# Mutating a minibinder against a hydrogenase maturation protease

A tryptophan at the end of a helix was the most distinctive residue of this site on a hydrogenase maturation protease from unclassified Chloroflexota. The binder was a 67-residue minibinder with two helices.

Target sequence: MGKFVVGIGNVLLRDEGIGCHVVHALEESALADVEIIDGGTCPDVLQLLGDADKLVIVDAVEGGGMPGQIYRFRPEDITLERKLVLSLHDTSLTDSLRLMQLWHNVGETVIIGVEPRELSWGLELSPELQERMPQIIHAILEELNNTNPKGEMKC

Starting binder: MRERIKRMIRKLDRELEQLERLMDFVRRRGEDSGEFGRELADRILRHAEREFAFLRAFRDEVEAALQ

Backbone model:
Amino acid sequence: MGKFVVGIGNVLLRDEGIGCHVVHALEESALADVEIIDGGTCPDVLQLLGDADKLVIVDAVEGGGMPGQIYRFRPEDITLERKLVLSLHDTSLTDSLRLMQLWHNVGETVIIGVEPRELSWGLELSPELQERMPQIIHAILEELNNTNPKGEMKC
Amino acid sequence: MRERIKRMIRKLDRELEQLERLMDFVRRRGEDSGEFGRELADRILRHAEREFAFLRAFRDEVEAALQ
Repeated sequence: MGKFVVGIGNVLLRDEGIGCHVVHALEESALADVEIIDGGTCPDVLQLLGDADKLVIVDAVEGGGMPGQIYRFRPEDITLERKLVLSLHDTSLTDSLRLMQLWHNVGETVIIGVEPRELSWGLELSPELQERMPQIIHAILEELNNTNPKGEMKC
Repeated sequence: MRERIKRMIRKLDRELEQLERLMDFVRRRGEDSGEFGRELADRILRHAEREFAFLRAFRDEVEAALQ
């Protein structure tokens, strides 16, 4: 079984594409033992992964914070978390995560959300999100290293 | 500029291929999933079909403009 990082978003809507931009940057880093997937605008691509030890999902999240704020949460927090707004992906991501539980074995799923600033038409991240790229990547790497085969209690 | 647009077209082509595989997989697996799983699969298929149509149309517009 393996580790996956899936970026979700719409690169046509500036910061809505943050997940895709992040996974593109990760691919340039040539990470070992991690599959990096550009999921595009459809979180349902999660169904193509099969079983996984660790799944990290990167998406834009309107959580009411400052632009570039990084959130870390679990799938169950989405179904309980009515105060987080995943505007373009809210229903589809929820359905995909439920169907993953029905069709696959996934050990741990973490969602790394990034607060957007610009959602207008455009191909480039806002300066605020571009500046946050190193911190977003660091958060992903921390989560990938949290899946320890030795059975760390937090995992 | 021209190379950035070509890279975007290649990204869109990969996304379209991924969506086709997804739709095929969900269609097949949904047939065997009982009522709840079939309902979720149907919603996922409708969403994926809309995204595919949009991305295809946009991809073709971008390619035409590059020509």

Every structure here was predicted, and every binding outcome was inferred from those structures without any measurement. A script chose the mutations and applied them to the baseline, meaning the best design so far. The first baseline was the starting binder, which could not be placed reliably on the target.

## Design 1: Glu15Asn and Val26Phe

Glu15Asn and Val26Phe, both in the binder's first helix, came out behind in the prediction. One removed a negative charge and the other added an aromatic ring. Neither this design nor the baseline had a dependable pose, so contacts could not explain the loss.

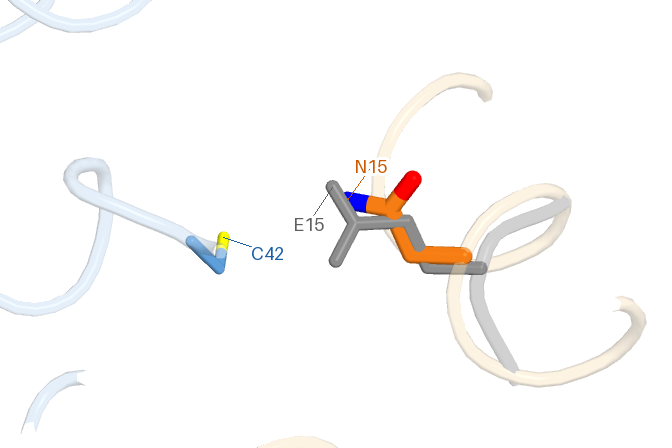
Glu15Asn near target Cys42, with the old binder laid onto the new pose, the old side chain gray, the new one orange and the target blue. In every panel, a dashed line is a polar contact in that particular model; the discussion ignores those that don't recur across predictions.

## Design 2: Gly37Asn and Ile44Trp

In the second helix, Gly37Asn with Ile44Trp fell behind the baseline. Both mutations added bulk, one as a polar amide and one as a large ring, but the placement stayed too uncertain to blame either.

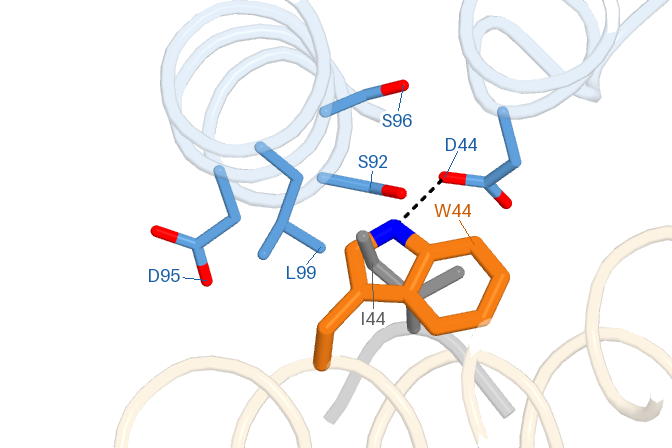
Ile44Trp with target Asp44, Ser92, Asp95, Ser96 and Leu99.

## Design 3: Leu40Ile and Leu55Phe

The prediction put Leu40Ile with Leu55Phe behind the starting binder. These second-helix mutations changed side-chain shape while preserving hydrophobic character, and no trustworthy interface emerged to show why that hurt.

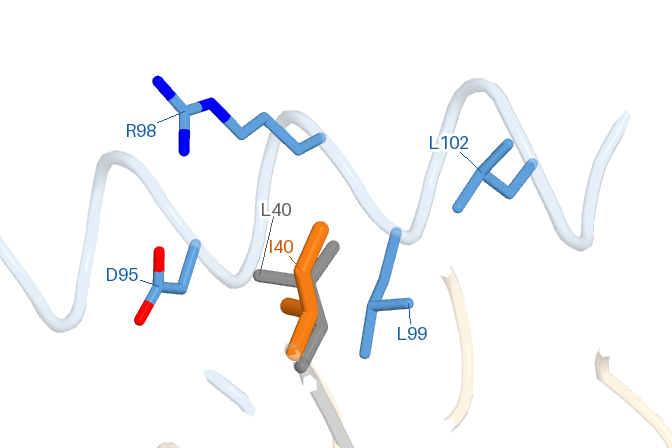
Leu40Ile beside target Asp95, Arg98, Leu99 and Leu102.

## Design 4: Met8Lys

Met8Lys, alone in the first helix, came out behind. A charge may have been unwelcome in place of the nonpolar methionine, although without a settled pose that remained a guess.

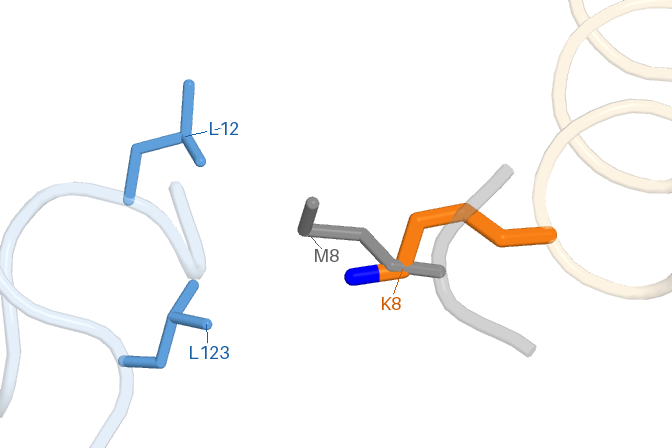
Met8Lys near target Leu12 and Leu123.

## Design 5: Arg21Ile and Phe58Tyr

Arg21Ile and Phe58Tyr together finished behind the baseline. The first helix lost a positive charge and a ring on the second gained a hydroxyl. There were no reliable contacts to interpret.

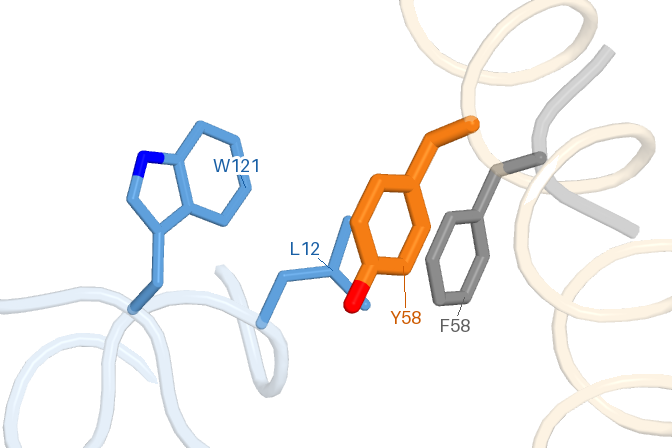
Phe58Tyr with target Leu12 and Trp121.

## Design 6: Met8Pro

Met8Pro came out about level with the baseline and was not kept. Proline usually disrupts a helix, but a tie between two designs that both lacked a clear pose said little about what this position preferred.

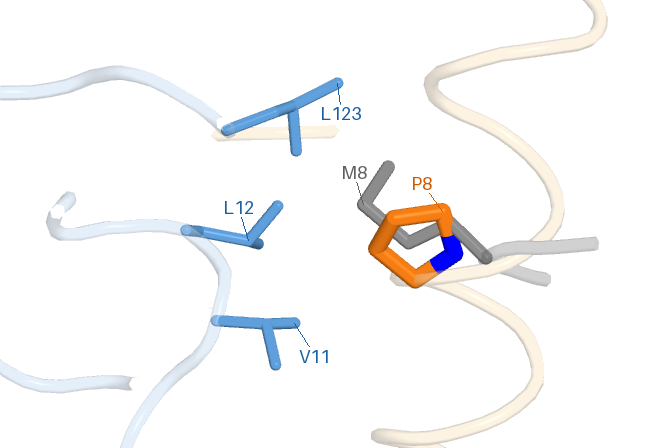
Met8Pro beside target Val11, Leu12 and Leu123.

## Design 7: Gln18Leu and Ile44Ala

Pairing Gln18Leu with Ile44Ala left the design behind in the prediction. The first helix lost an amide capable of hydrogen bonding, and the second lost hydrophobic bulk. The binder's position remained unresolved, and the effects could not be separated.

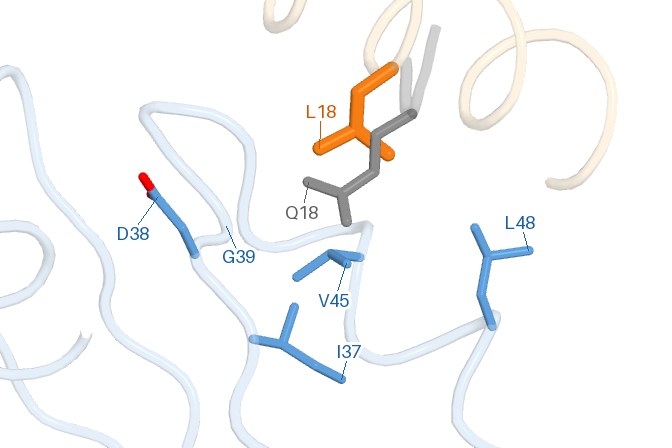
Gln18Leu with target Ile37, Asp38, Gly39, Val45 and Leu48.

## Design 8: Leu40Met

Leu40Met, in the second helix, roughly tied with the baseline. The flexible methionine rested against target Leu99, a reasonable hydrophobic pairing. That interpretable contact brought no predicted advantage, so the starting binder stayed as the baseline.

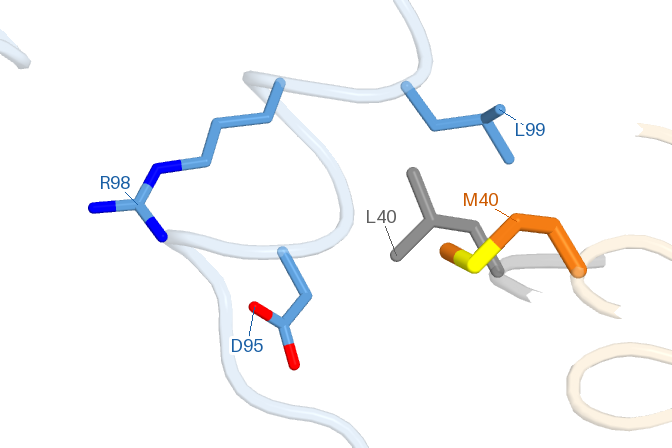
Leu40Met near target Asp95, Arg98 and Leu99.

## Design 9: Phe36Glu

Phe36Glu, near the start of the second helix, came out ahead in the prediction. Where the baseline had no reliable placement, the new glutamate formed a salt bridge with target Arg98 and lay against target Leu102.

Glutamate probably suited this spot because its carboxylate could pair with arginine while its methylene groups met the leucine. Phenylalanine offered no complementary charge. This design became the baseline.

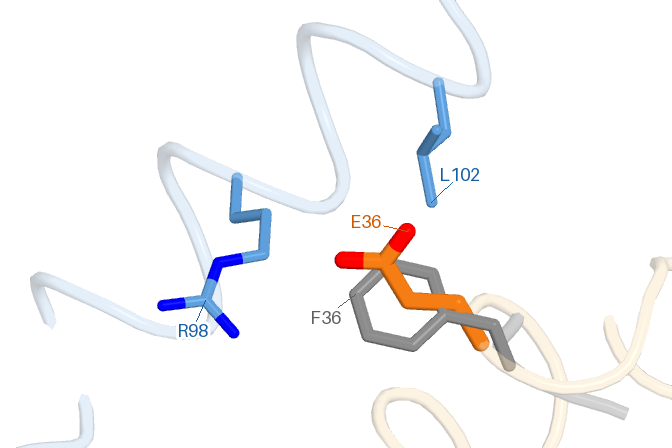
Phe36Glu with target Arg98 and Leu102.

## Design 10: Arg29Tyr

Arg29Tyr, late in the first helix, dropped behind the new baseline. The arginine had leaned on target Trp103 and hydrogen-bonded to its backbone, whereas with tyrosine the binder no longer had a dependable pose. Arginine's reach and hydrogen-bond donors likely helped hold this end in place in a way the rigid ring could not.

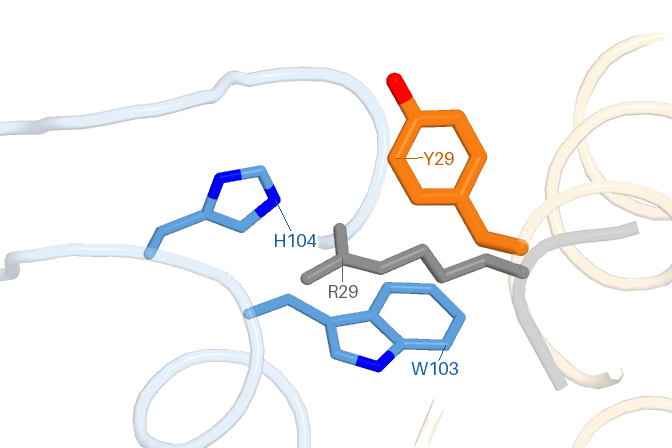
Arg29Tyr beside target Trp103 and His104.

## Design 11: Gly37Ala and His47Arg

Gly37Ala and His47Arg, both in the second helix, moved the design ahead. Binder Gly37 had only grazed target Leu99 and Leu102, while alanine packed against target Trp103. Binder His47 had touched and hydrogen-bonded to target Ser92. Arginine kept the packing, gave up that hydrogen bond and formed salt bridges with target Asp44 and Asp95. Meanwhile, binder Ile44 lost contact with target Asp95.

A long cationic side chain plausibly suited this acidic patch, and alanine favors helices more than glycine does, but neither mutation was tested alone. Both were carried forward.

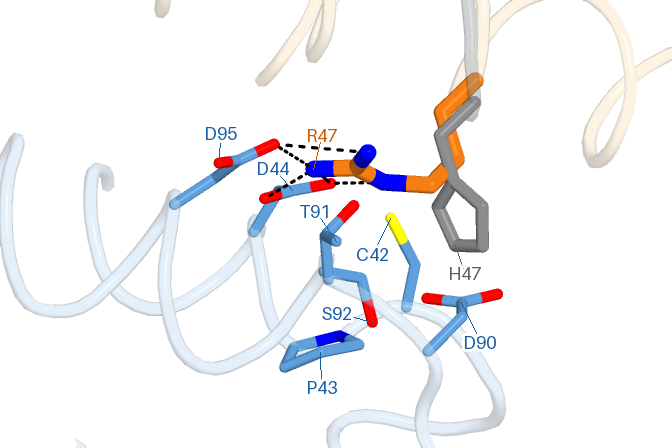
His47Arg among target residues including Asp44, Asp90, Ser92 and Asp95.

## Design 12: Ser33Met

Ser33Met, in the loop between the binder's helices, came out behind. Serine had hydrogen-bonded to target Trp103, but methionine found no lasting partner, and binder Ala37 also lost its contact with that tryptophan. A small hydroxyl apparently served this turn better than a long nonpolar chain.

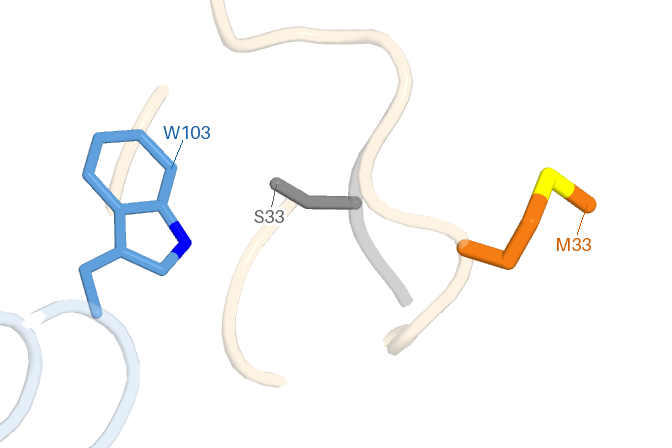
Ser33Met near target Trp103.

## Design 13: Phe25Tyr and Ile44Ala

The prediction placed Phe25Tyr with Ile44Ala ahead of the baseline. On the first helix, binder Phe25 had contacted target Gln47, Trp103 and His104; tyrosine kept the first two and exchanged His104 for Leu48. On the second, binder Ile44 had touched target Asp44 and Leu99, while alanine reached only Asp44. Binder Leu22 also lost target Gln47, and binder Ala37 lost target Trp103.

These contacts did not readily explain the gain, though a more polar ring or reduced crowding might have helped. Ile44Ala had also appeared in design 7, with another partner and baseline, so its own effect remained unknown. Both mutations entered the baseline.

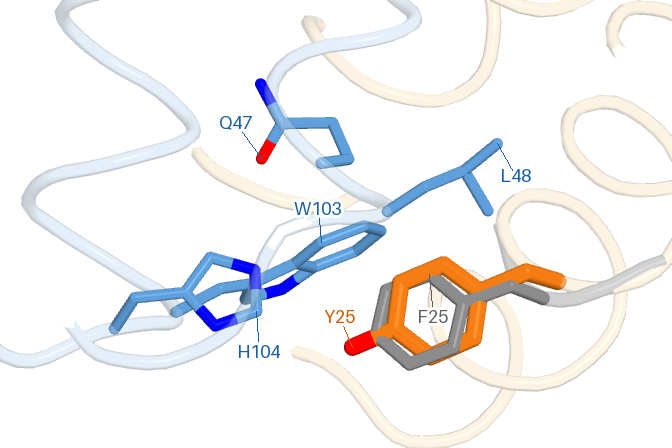
Phe25Tyr with target Gln47, Leu48, Trp103 and His104.

## Design 14: Ala41Leu and Glu51Tyr

With Ala41Leu and Glu51Tyr in the second helix, the design fell behind. Leucine kept alanine's contact with target Trp103 and added target Leu99. Tyrosine still touched target Thr41 but lacked the glutamate's hydrogen bond to it.

Binder Ala37 regained target Trp103, but binder Tyr25 and Val26 lost it, and binder Arg21 lost target Leu48. The extra bulk may have displaced the first helix, or the missing hydrogen bond may have mattered.

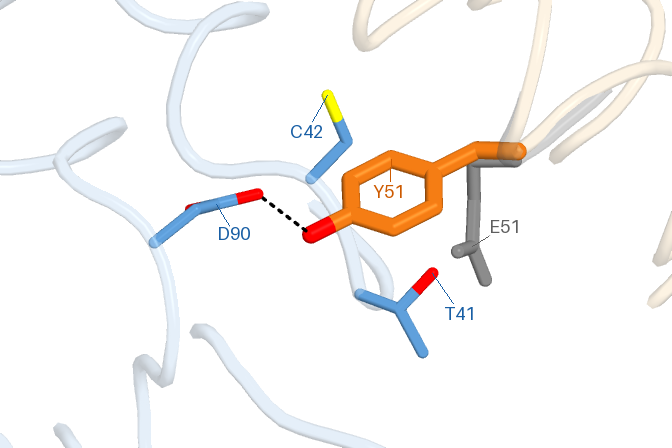
Glu51Tyr beside target Thr41, Cys42 and Asp90.

## Design 15: Arg14Tyr and Glu15Asp

Arg14Tyr and Glu15Asp, neighbors in the first helix, ended about even with the baseline. The arginine had made no consistent contact, whereas tyrosine packed against target Asp38 and hydrogen-bonded to its backbone. Binder Glu15 had touched target Gly40 and hydrogen-bonded to the backbone and side chain of target Thr41. The shorter aspartate lost those interactions and sat near the like charge of target Asp38. Gain and loss may have canceled, and neither mutation was kept.

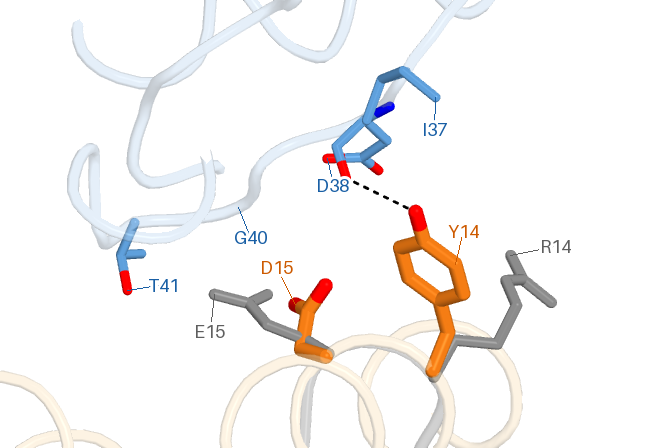
Glu15Asp and Arg14Tyr with target Ile37, Asp38, Gly40 and Thr41.

## Design 16: Glu15Asp and Glu51Gln

Combining Glu15Asp with Glu51Gln left the prediction essentially unchanged. Aspartate again gave up target Gly40 and Thr41 and lay near target Asp38. Glutamine at binder position 51 preserved the hydrogen bond to target Thr41, though not the packing. The contacts looked poorer and did not account for the tie, and the baseline stood.

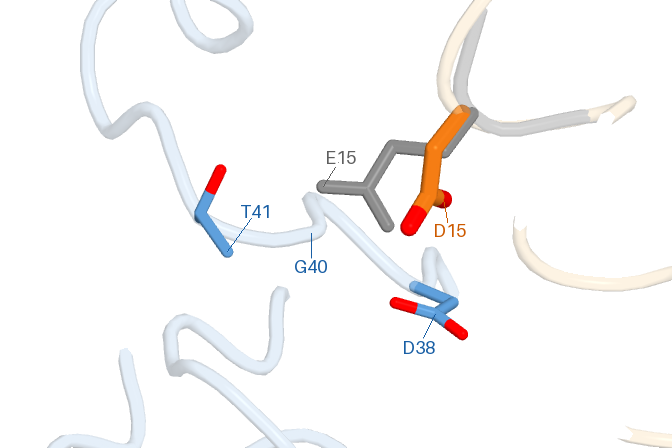
Glu15Asp near target Asp38, Gly40 and Thr41.

## Design 17: Ala48Leu

Ala48Leu, in the second helix, landed behind the baseline. Alanine had just brushed target Cys42, while leucine pressed against target Asp44. On the first helix, binder Arg4 lost its salt bridge to target Glu124, and binder Lys11 and Glu15 lost their packing against target Val11 and Gly40, respectively. A bulky hydrophobic group beside a carboxylate probably fitted poorly and shifted the binder.

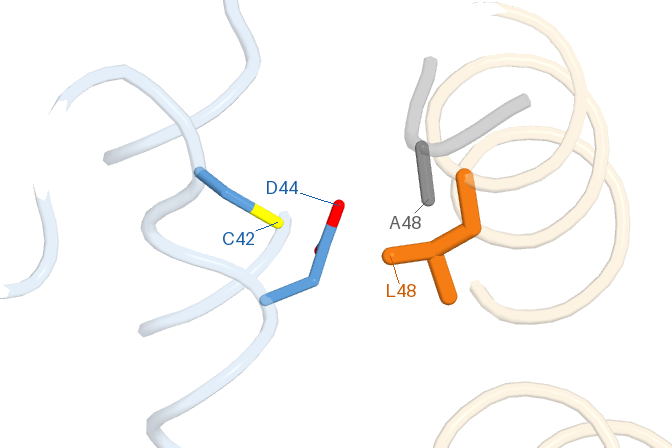
Ala48Leu with target Cys42 and Asp44.

## Design 18: Arg50Ala and Val62Thr

Arg50Ala with Val62Thr came out roughly level and was not carried forward. Neither second-helix position engaged the target consistently before or after mutation, which probably explained the indifference.

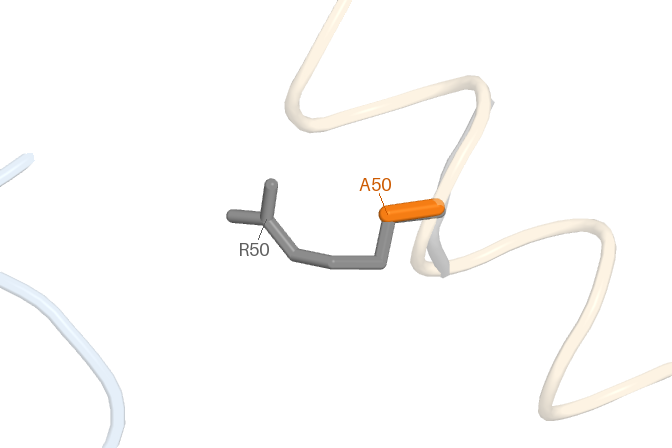
Arg50Ala, with no target residue close enough to be drawn.

## The resulting binder

Design 13 was the best overall and came out far ahead of the start in the prediction, with a confidently modelled interface. It carried Phe25Tyr, Phe36Glu, Gly37Ala, Ile44Ala and His47Arg.

Final binder: MRERIKRMIRKLDRELEQLERLMDYVRRRGEDSGEEARELADRALRRAEREFAFLRAFRDEVEAALQ

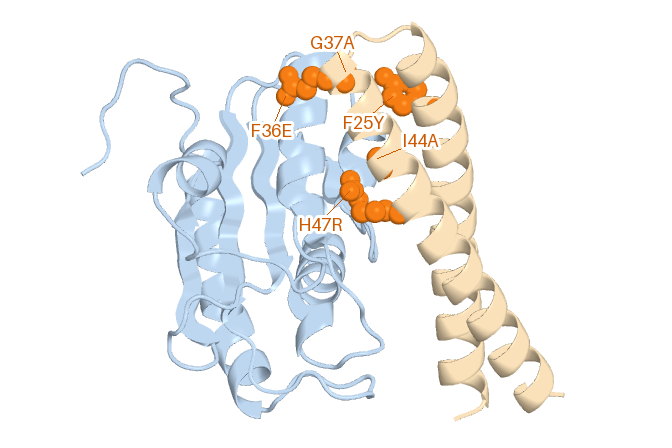
The whole final complex, with the target pale blue, the binder pale orange and side chains that differ from the start as orange spheres.

## What the predictions favored

The predictions favored complementary charges along the binder's second helix. The clearest evidence was for glutamate at position 36, facing target Arg98. Binder Arg47, introduced as part of a pair, met target Asp44 and Asp95, and binder Arg43 also paired with Asp95.

Around target Trp103, the preferred arrangement combined packing from binder Tyr25, Val26 and Ala41 with hydrogen bonds from a long Arg29 and a small Ser33. Nearby, binder Leu22 and Leu40 supplied hydrophobic contact with target Leu48 and Leu99, respectively.

Further along, binder Glu15 and Glu51 hydrogen-bonded to target Thr41, although aspartate and glutamine there were tolerated together. At the far end, binder Met8 and Phe58 covered target Leu12, and binder Arg4 paired with target Glu124.

The predictions argued against tyrosine at binder position 29, methionine at 33 and leucine at 48. They also leaned toward alanine at 37, 41 and 44, on weaker evidence from paired mutations. The main thing to avoid was added bulk on this face of the second helix, where designs that gained a local contact lost others along the first helix.